A tyrosine just past the glycine-rich turn of a β-hairpin marks this site on an ArsR family transcriptional regulator from the TACK group of archaea. The hairpin lies beside a helix bearing charged side chains, and an 88-residue minibinder is modelled against both. All structures and binding outcomes here are computational estimates, and none has been measured.

Target sequence: MNSELRERVLRELSKDEVLHVREILNRLNVPISALRQVLNEMVEEGLLERFSHGGYTFYRITAEGRSHLAGGASQGASSEAPDDEPSS

Starting binder: MSLLELLRRILRDIYRELEKIGESASAEDVRRIVERVARRYGLSEEEAKRELRRFKKDIYARTFLALLEYPEPYVYRPEEMRYEPFEQ

Computed backbone of the complex, before any changes:
Amino acid sequence: MNSELRERVLRELSKDEVLHVREILNRLNVPISALRQVLNEMVEEGLLERFSHGGYTFYRITAEGRSHLAGGASQGASSEAPDDEPSS
Amino acid sequence: MSLLELLRRILRDIYRELEKIGESASAEDVRRIVERVARRYGLSEEEAKRELRRFKKDIYARTFLALLEYPEPYVYRPEEMRYEPFEQ
């Protein structure tokens, strides 16, 4: 469960660089407690960044998180830098 | 002025209004303010949602979209009124 959920989270956040937690929930259709646990773990591992803006909590995939999808390059457009397979 | 700059200005004006209400704002109060301010700039709620979904990497656009879709978490006390505390 956790490894599959982690992969789904990475995939969604590679498509859309920044997501609010309820957007992730709606896409994955999993219990909020399971998602929260996985998101916290992924932030601790450096795969995601967590930050607050306007009273909402958001998540963003990091270069390391994109590298964890390693079999595929991230193709999302980015205002900073597009991230590909080597992105570390 | 670009569309993104316009949306960011609308967001700023929304937060100025929300600050005046503070802890007493209900989700409906938030929705009413968002609609009123967006209309001052010539945008309906539906137009704003449609345009904001295009800016998948801009935190201001994502926050604005969160206000439109999930108004209840913004203005209540985080520890008491969020659907779940996300910060440990």

Initially, the binder's fourth helix rests on target F51, H53, F58 and that tyrosine, Y56, while the following loop reaches target R22 and N26. Below, edited residues belong to the binder and their contact partners to the target.

The first trial, F86Y, adds a hydroxyl to a loop residue that packs against target V21. Predicted affinity is essentially unchanged, and the starting design remains the current lead. The pose shifts and Y86 finds no lasting partner, suggesting that the V21 contact contributes little.

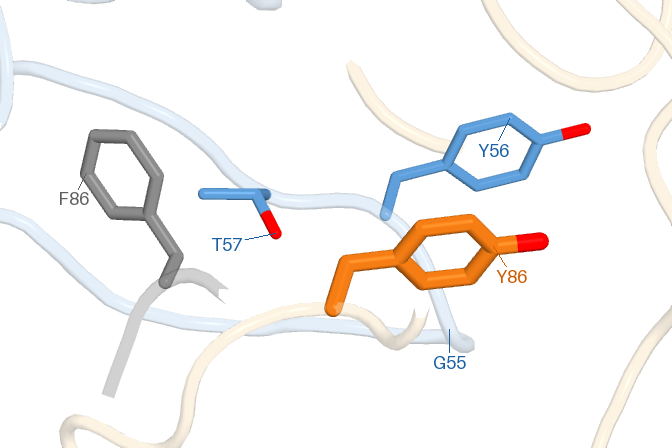
F86Y near target G55, Y56 and T57, with the old binder laid onto the new pose, the old side chain gray, the new one orange and target residues blue. Only one of the repeated predictions is pictured each time, with dashes for its possible hydrogen bonds; the text follows the consensus of the predictions, so the two can differ.

Y74F removes the hydroxyl from a loop residue that grazes target G54. Predicted affinity rises, and the edit is kept. In a shifted pose, F74 packs against G55. Glycine leaves the backbone exposed, and a less polar ring may settle on it more readily.

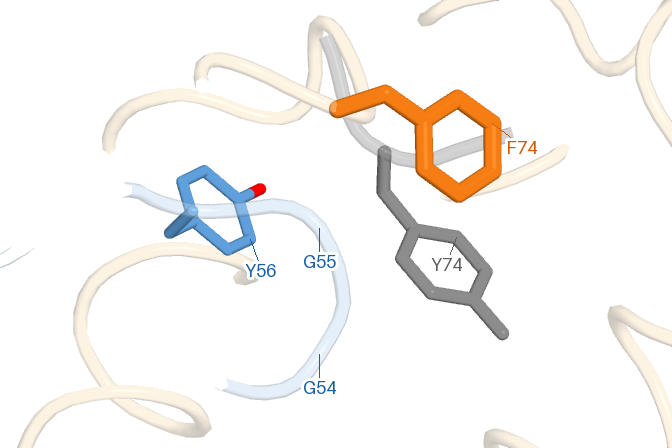
Y74F beside target G54, G55 and Y56.

Y15H and E72M come next. Y15, in the first helix, packs on target G54 and hydrogen-bonds to its backbone, while E72 forms a salt bridge with R22. The calculation disfavors the pair, and it is dropped. No reliable pose emerges. Histidine has a shorter reach and methionine has no charge, so either edit could be responsible.

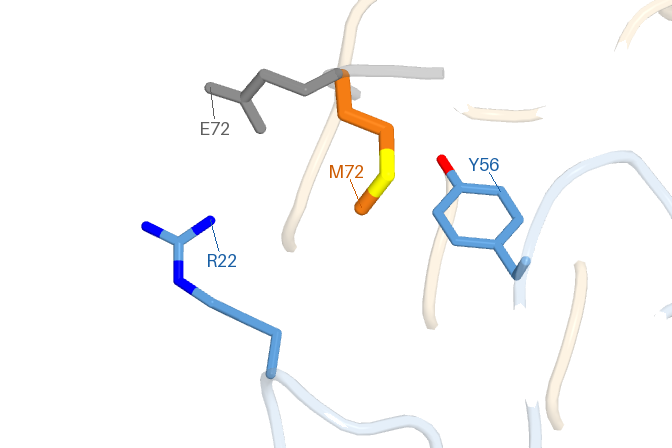
E72M near target R22 and Y56, with the variant laid onto the earlier pose.

I59T alters a helix residue packed against target F51, H53 and F58, and F74L alters the ring on G55. Predicted affinity falls sharply, so neither is retained. The placement is uncertain, but a small polar threonine plausibly suits the aromatic patch poorly, and leucine lacks a flat face for the turn.

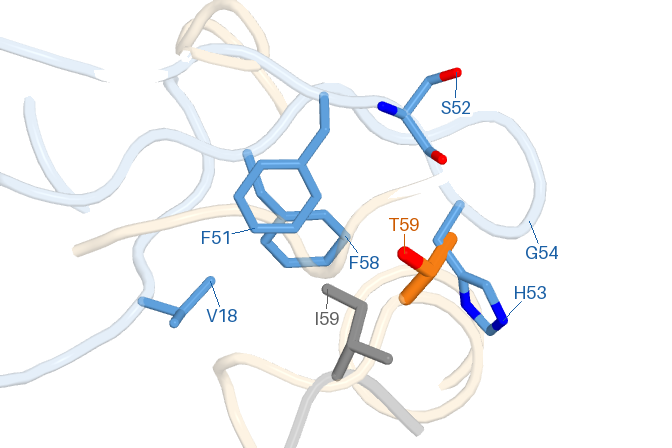
I59T near target F51, H53 and F58, with the variant laid onto the earlier pose.

T63S is paired with V75A. T63 packs and hydrogen-bonds with target H53, and V75 only brushes G55. The pair is strongly disfavored by the calculation and discarded, with no dependable pose. Serine keeps the hydroxyl, so threonine's methyl group may matter, although the edits cannot be separated.

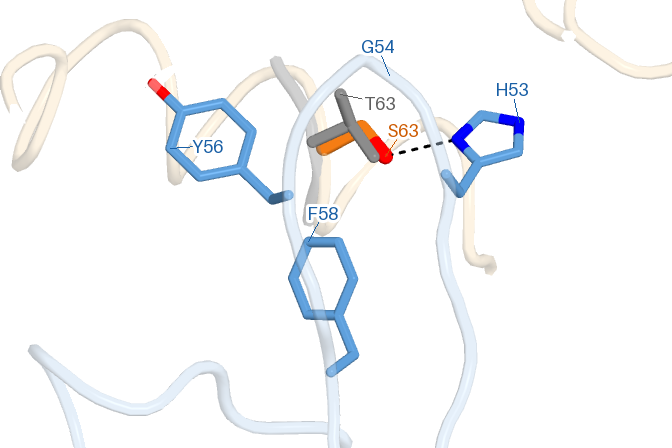
T63S among target H53, G54, Y56 and F58.

Y60F and E72D modify a ring on target H53 and the salt bridge to R22. Predicted affinity holds level, and the current lead stands. Both interactions survive a shift in pose, while binder T63 gains contact with Y56, and binder P73 with G55 and Y56. Preserving the ring and the charge appears sufficient here.

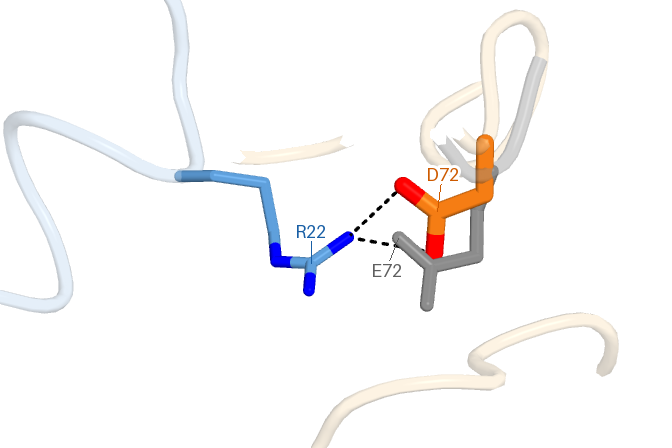
E72D beside target R22.

A66L enlarges a helix residue that packs on target H20 and Y56 and hydrogen-bonds to Y56 through its backbone. Predicted affinity drops steeply, and the edit is set aside. No trustworthy pose results, suggesting that this particular binder cannot accommodate the added bulk.

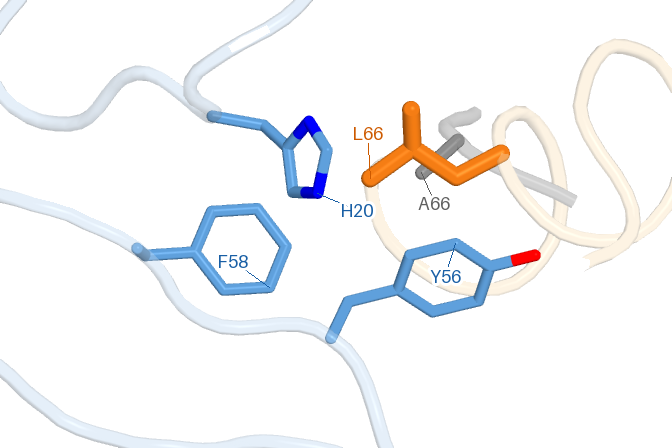
A66L among target H20, Y56 and F58.

I59L and L67A change the contact with target F51, H53 and F58 and a contact with Y56, respectively. The calculation heavily disfavors the variant, which is not kept and has no well-defined pose. Leucine preserves hydrophobicity but changes the branching, and alanine offers Y56 less surface; either could loosen the fit.

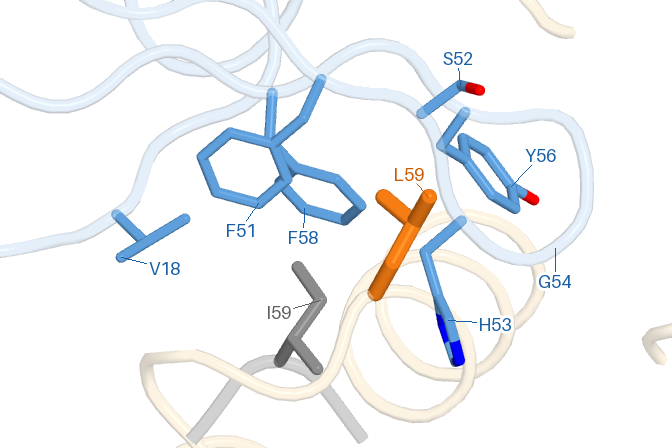
I59L near target F51, H53 and F58, with the variant laid onto the earlier pose.

T63V and F74I replace the hydrogen-bond partner of target H53 and the ring on G55. Predicted affinity falls, leaving the current lead in place. The pose is unresolved, but valine cannot make threonine's side-chain hydrogen bond, and isoleucine may cover the turn less well.

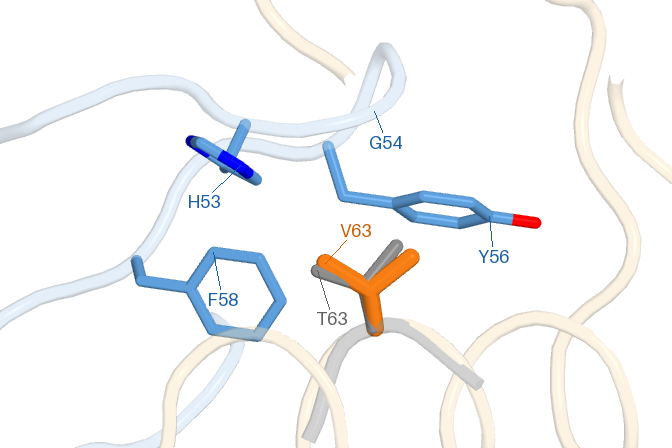
T63V among target H53, G54, Y56 and F58.

A66S puts a hydroxyl where alanine meets target H20 and Y56, and P78Q changes a loop residue with no persistent target contact. A large fall in predicted affinity rules the pair out. With no credible pose, a polar group between the rings and a more flexible loop are both possible causes.

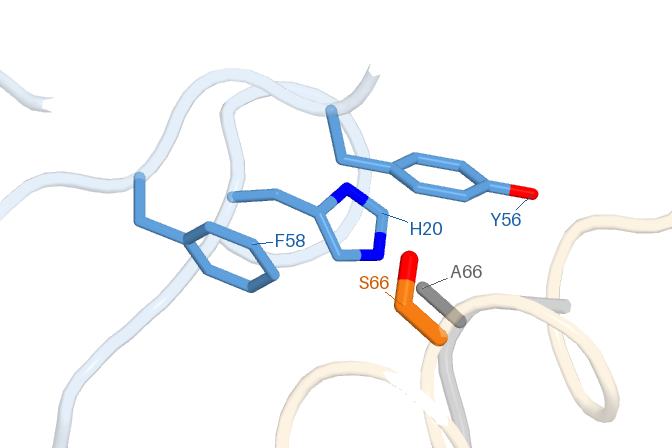
A66S near target H20, Y56 and F58, with the variant laid onto the earlier pose.

T63S returns with F74Q, changing the residues on target H53 and G55. This combination is strongly disfavored by the calculation and dropped. Its pose is also uncertain. Both serine variants fare badly, which casts suspicion on T63S, though losing the ring at 74 may contribute.

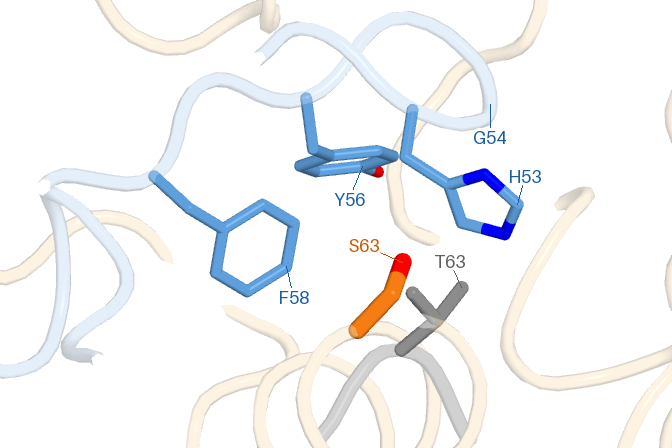
T63S, from the variant with F74Q, among target H53, G54, Y56 and F58.

P73E and V75E place acids in the loop, where P73 now has no stable target contact and V75 skims G55. Predicted affinity rises, and this variant becomes the current lead. In a shifted pose, E73 packs against H20, R22 and Y56 and forms a salt bridge with R22, while E75 makes a backbone-to-backbone hydrogen bond with G55. Binder M81 gains contact with G54, and binder Y70 leaves H20. Charge complementarity and a reseated loop probably help, but neither edit is isolated.

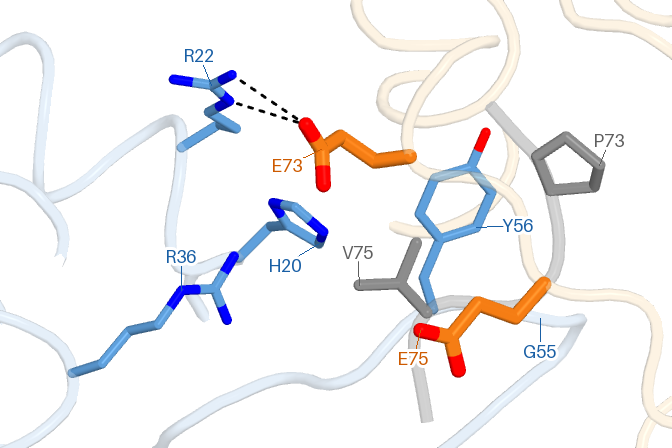
P73E and V75E near target H20, R22, R36, G55 and Y56, with the old binder laid onto the new pose.

T63F and F74G follow. T63 now touches target G54 as well as bonding to H53, and F74 covers G55 and Y56. Predicted affinity falls steeply, and both are discarded. No reliable pose forms. Phenylalanine at 63 removes the hydroxyl and may crowd the hairpin, while glycine at 74 removes the side chain entirely.

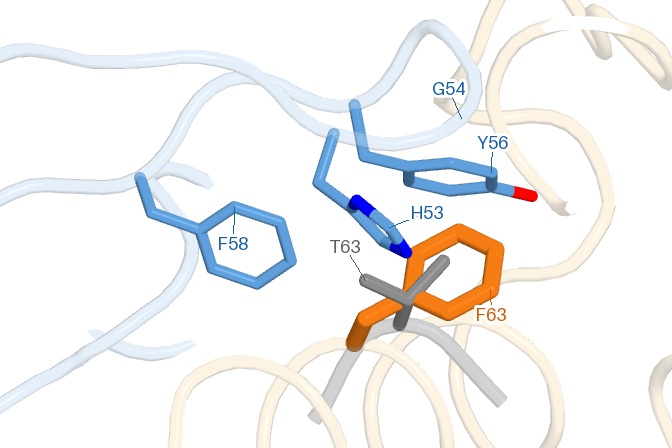
T63F among target H53, G54, Y56 and F58.

Y60W is combined with A66L; Y60 lies on target H53, and A66 packs and bonds with Y56. The calculation favors the pair, which is carried forward. W60 scarcely reaches H53, whereas L66 packs against H20, Y56 and F58 and keeps the backbone hydrogen bond. Binder R77 gains S52, while binder K56 and K57 lose D16 and E17. Since A66L alone was disfavored earlier, its fit probably depends on the altered loop, W60 or both.

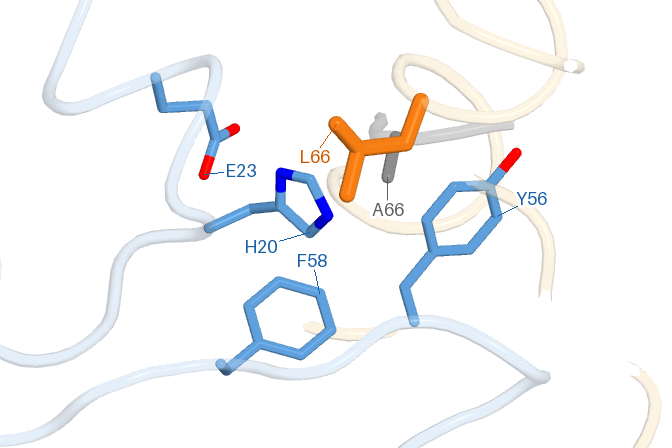
A66L among target H20, E23, Y56 and F58.

W60F changes the ring near target H53, and Y70E replaces a loop residue that packs on R22 and hydrogen-bonds to N26 and, through its backbone, Y56. Predicted affinity declines sharply, so the current lead is retained. F60 packs on H53, and E70 keeps the R22 and Y56 contacts but loses N26. Binder Y83 also loses a hydrogen bond to H53. Because F60 was tolerated before, Y70E is the likelier cause.

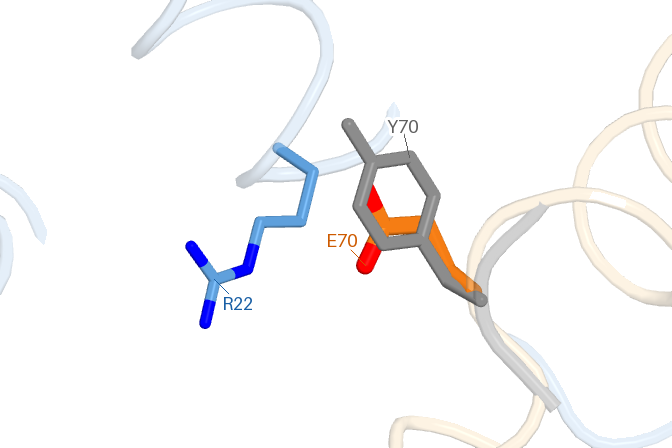
Y70E beside target R22, with the old binder laid onto the new pose.

E51I changes a third-helix residue with no sustained target contact, and R62H replaces an arginine that bonds to the target V18 backbone and forms a salt bridge with E23. Predicted affinity rises, and both edits are kept. H62 hydrogen-bonds to E23 and packs against E23 and F58, and binder K56 gains a salt bridge with E23, though near the like-charged R27. The compact ring may fit this spot better. I51 still has no steady partner, so contacts cannot explain any contribution it makes.

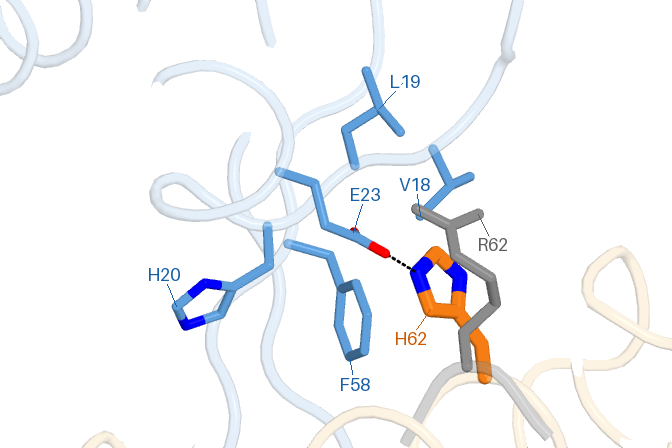
R62H near target V18, H20, E23 and F58.

This design is the best overall, carrying E51I, Y60W, R62H, A66L, P73E, Y74F and V75E. Its interface is modelled with confidence, and its predicted affinity is far above that of the start.

Final binder: MSLLELLRRILRDIYRELEKIGESASAEDVRRIVERVARRYGLSEEEAKRILRRFKKDIWAHTFLLLLEYPEEFEYRPEEMRYEPFEQ

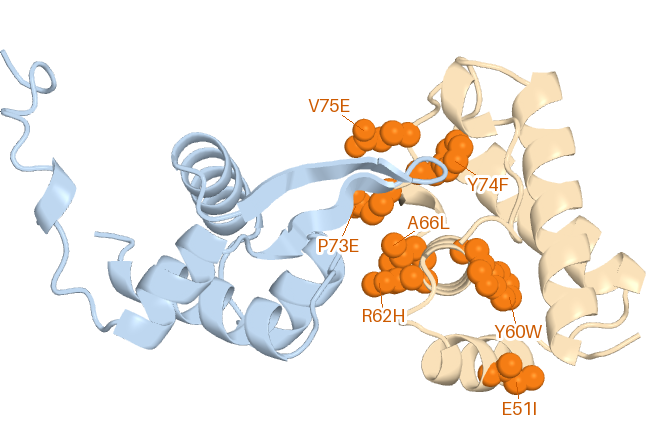
The final complex, with the target pale blue, the binder pale orange and side chains that differ from the start as orange spheres.

For this target, the predictions favor close nonpolar packing on the hairpin: binder I59 against target F51, H53 and F58, L67 against Y56, and F74 over G55 and Y56. Leucine at 66 is favored only with the acidic loop and W60 present. The favored polar contacts pair binder T63 with target H53, Y15 with G54, H62 with E23 and Y70 with N26. Acids at 72 and 73 suit target R22, with E73 also reaching R36 in the final model, while positions 60 and 86 tolerate some aromatic exchange. Although most evidence comes from paired edits, the predictions advise against replacing I59 or T63 even conservatively, trimming L67, placing serine at 66, or removing the rings at 70 and 74.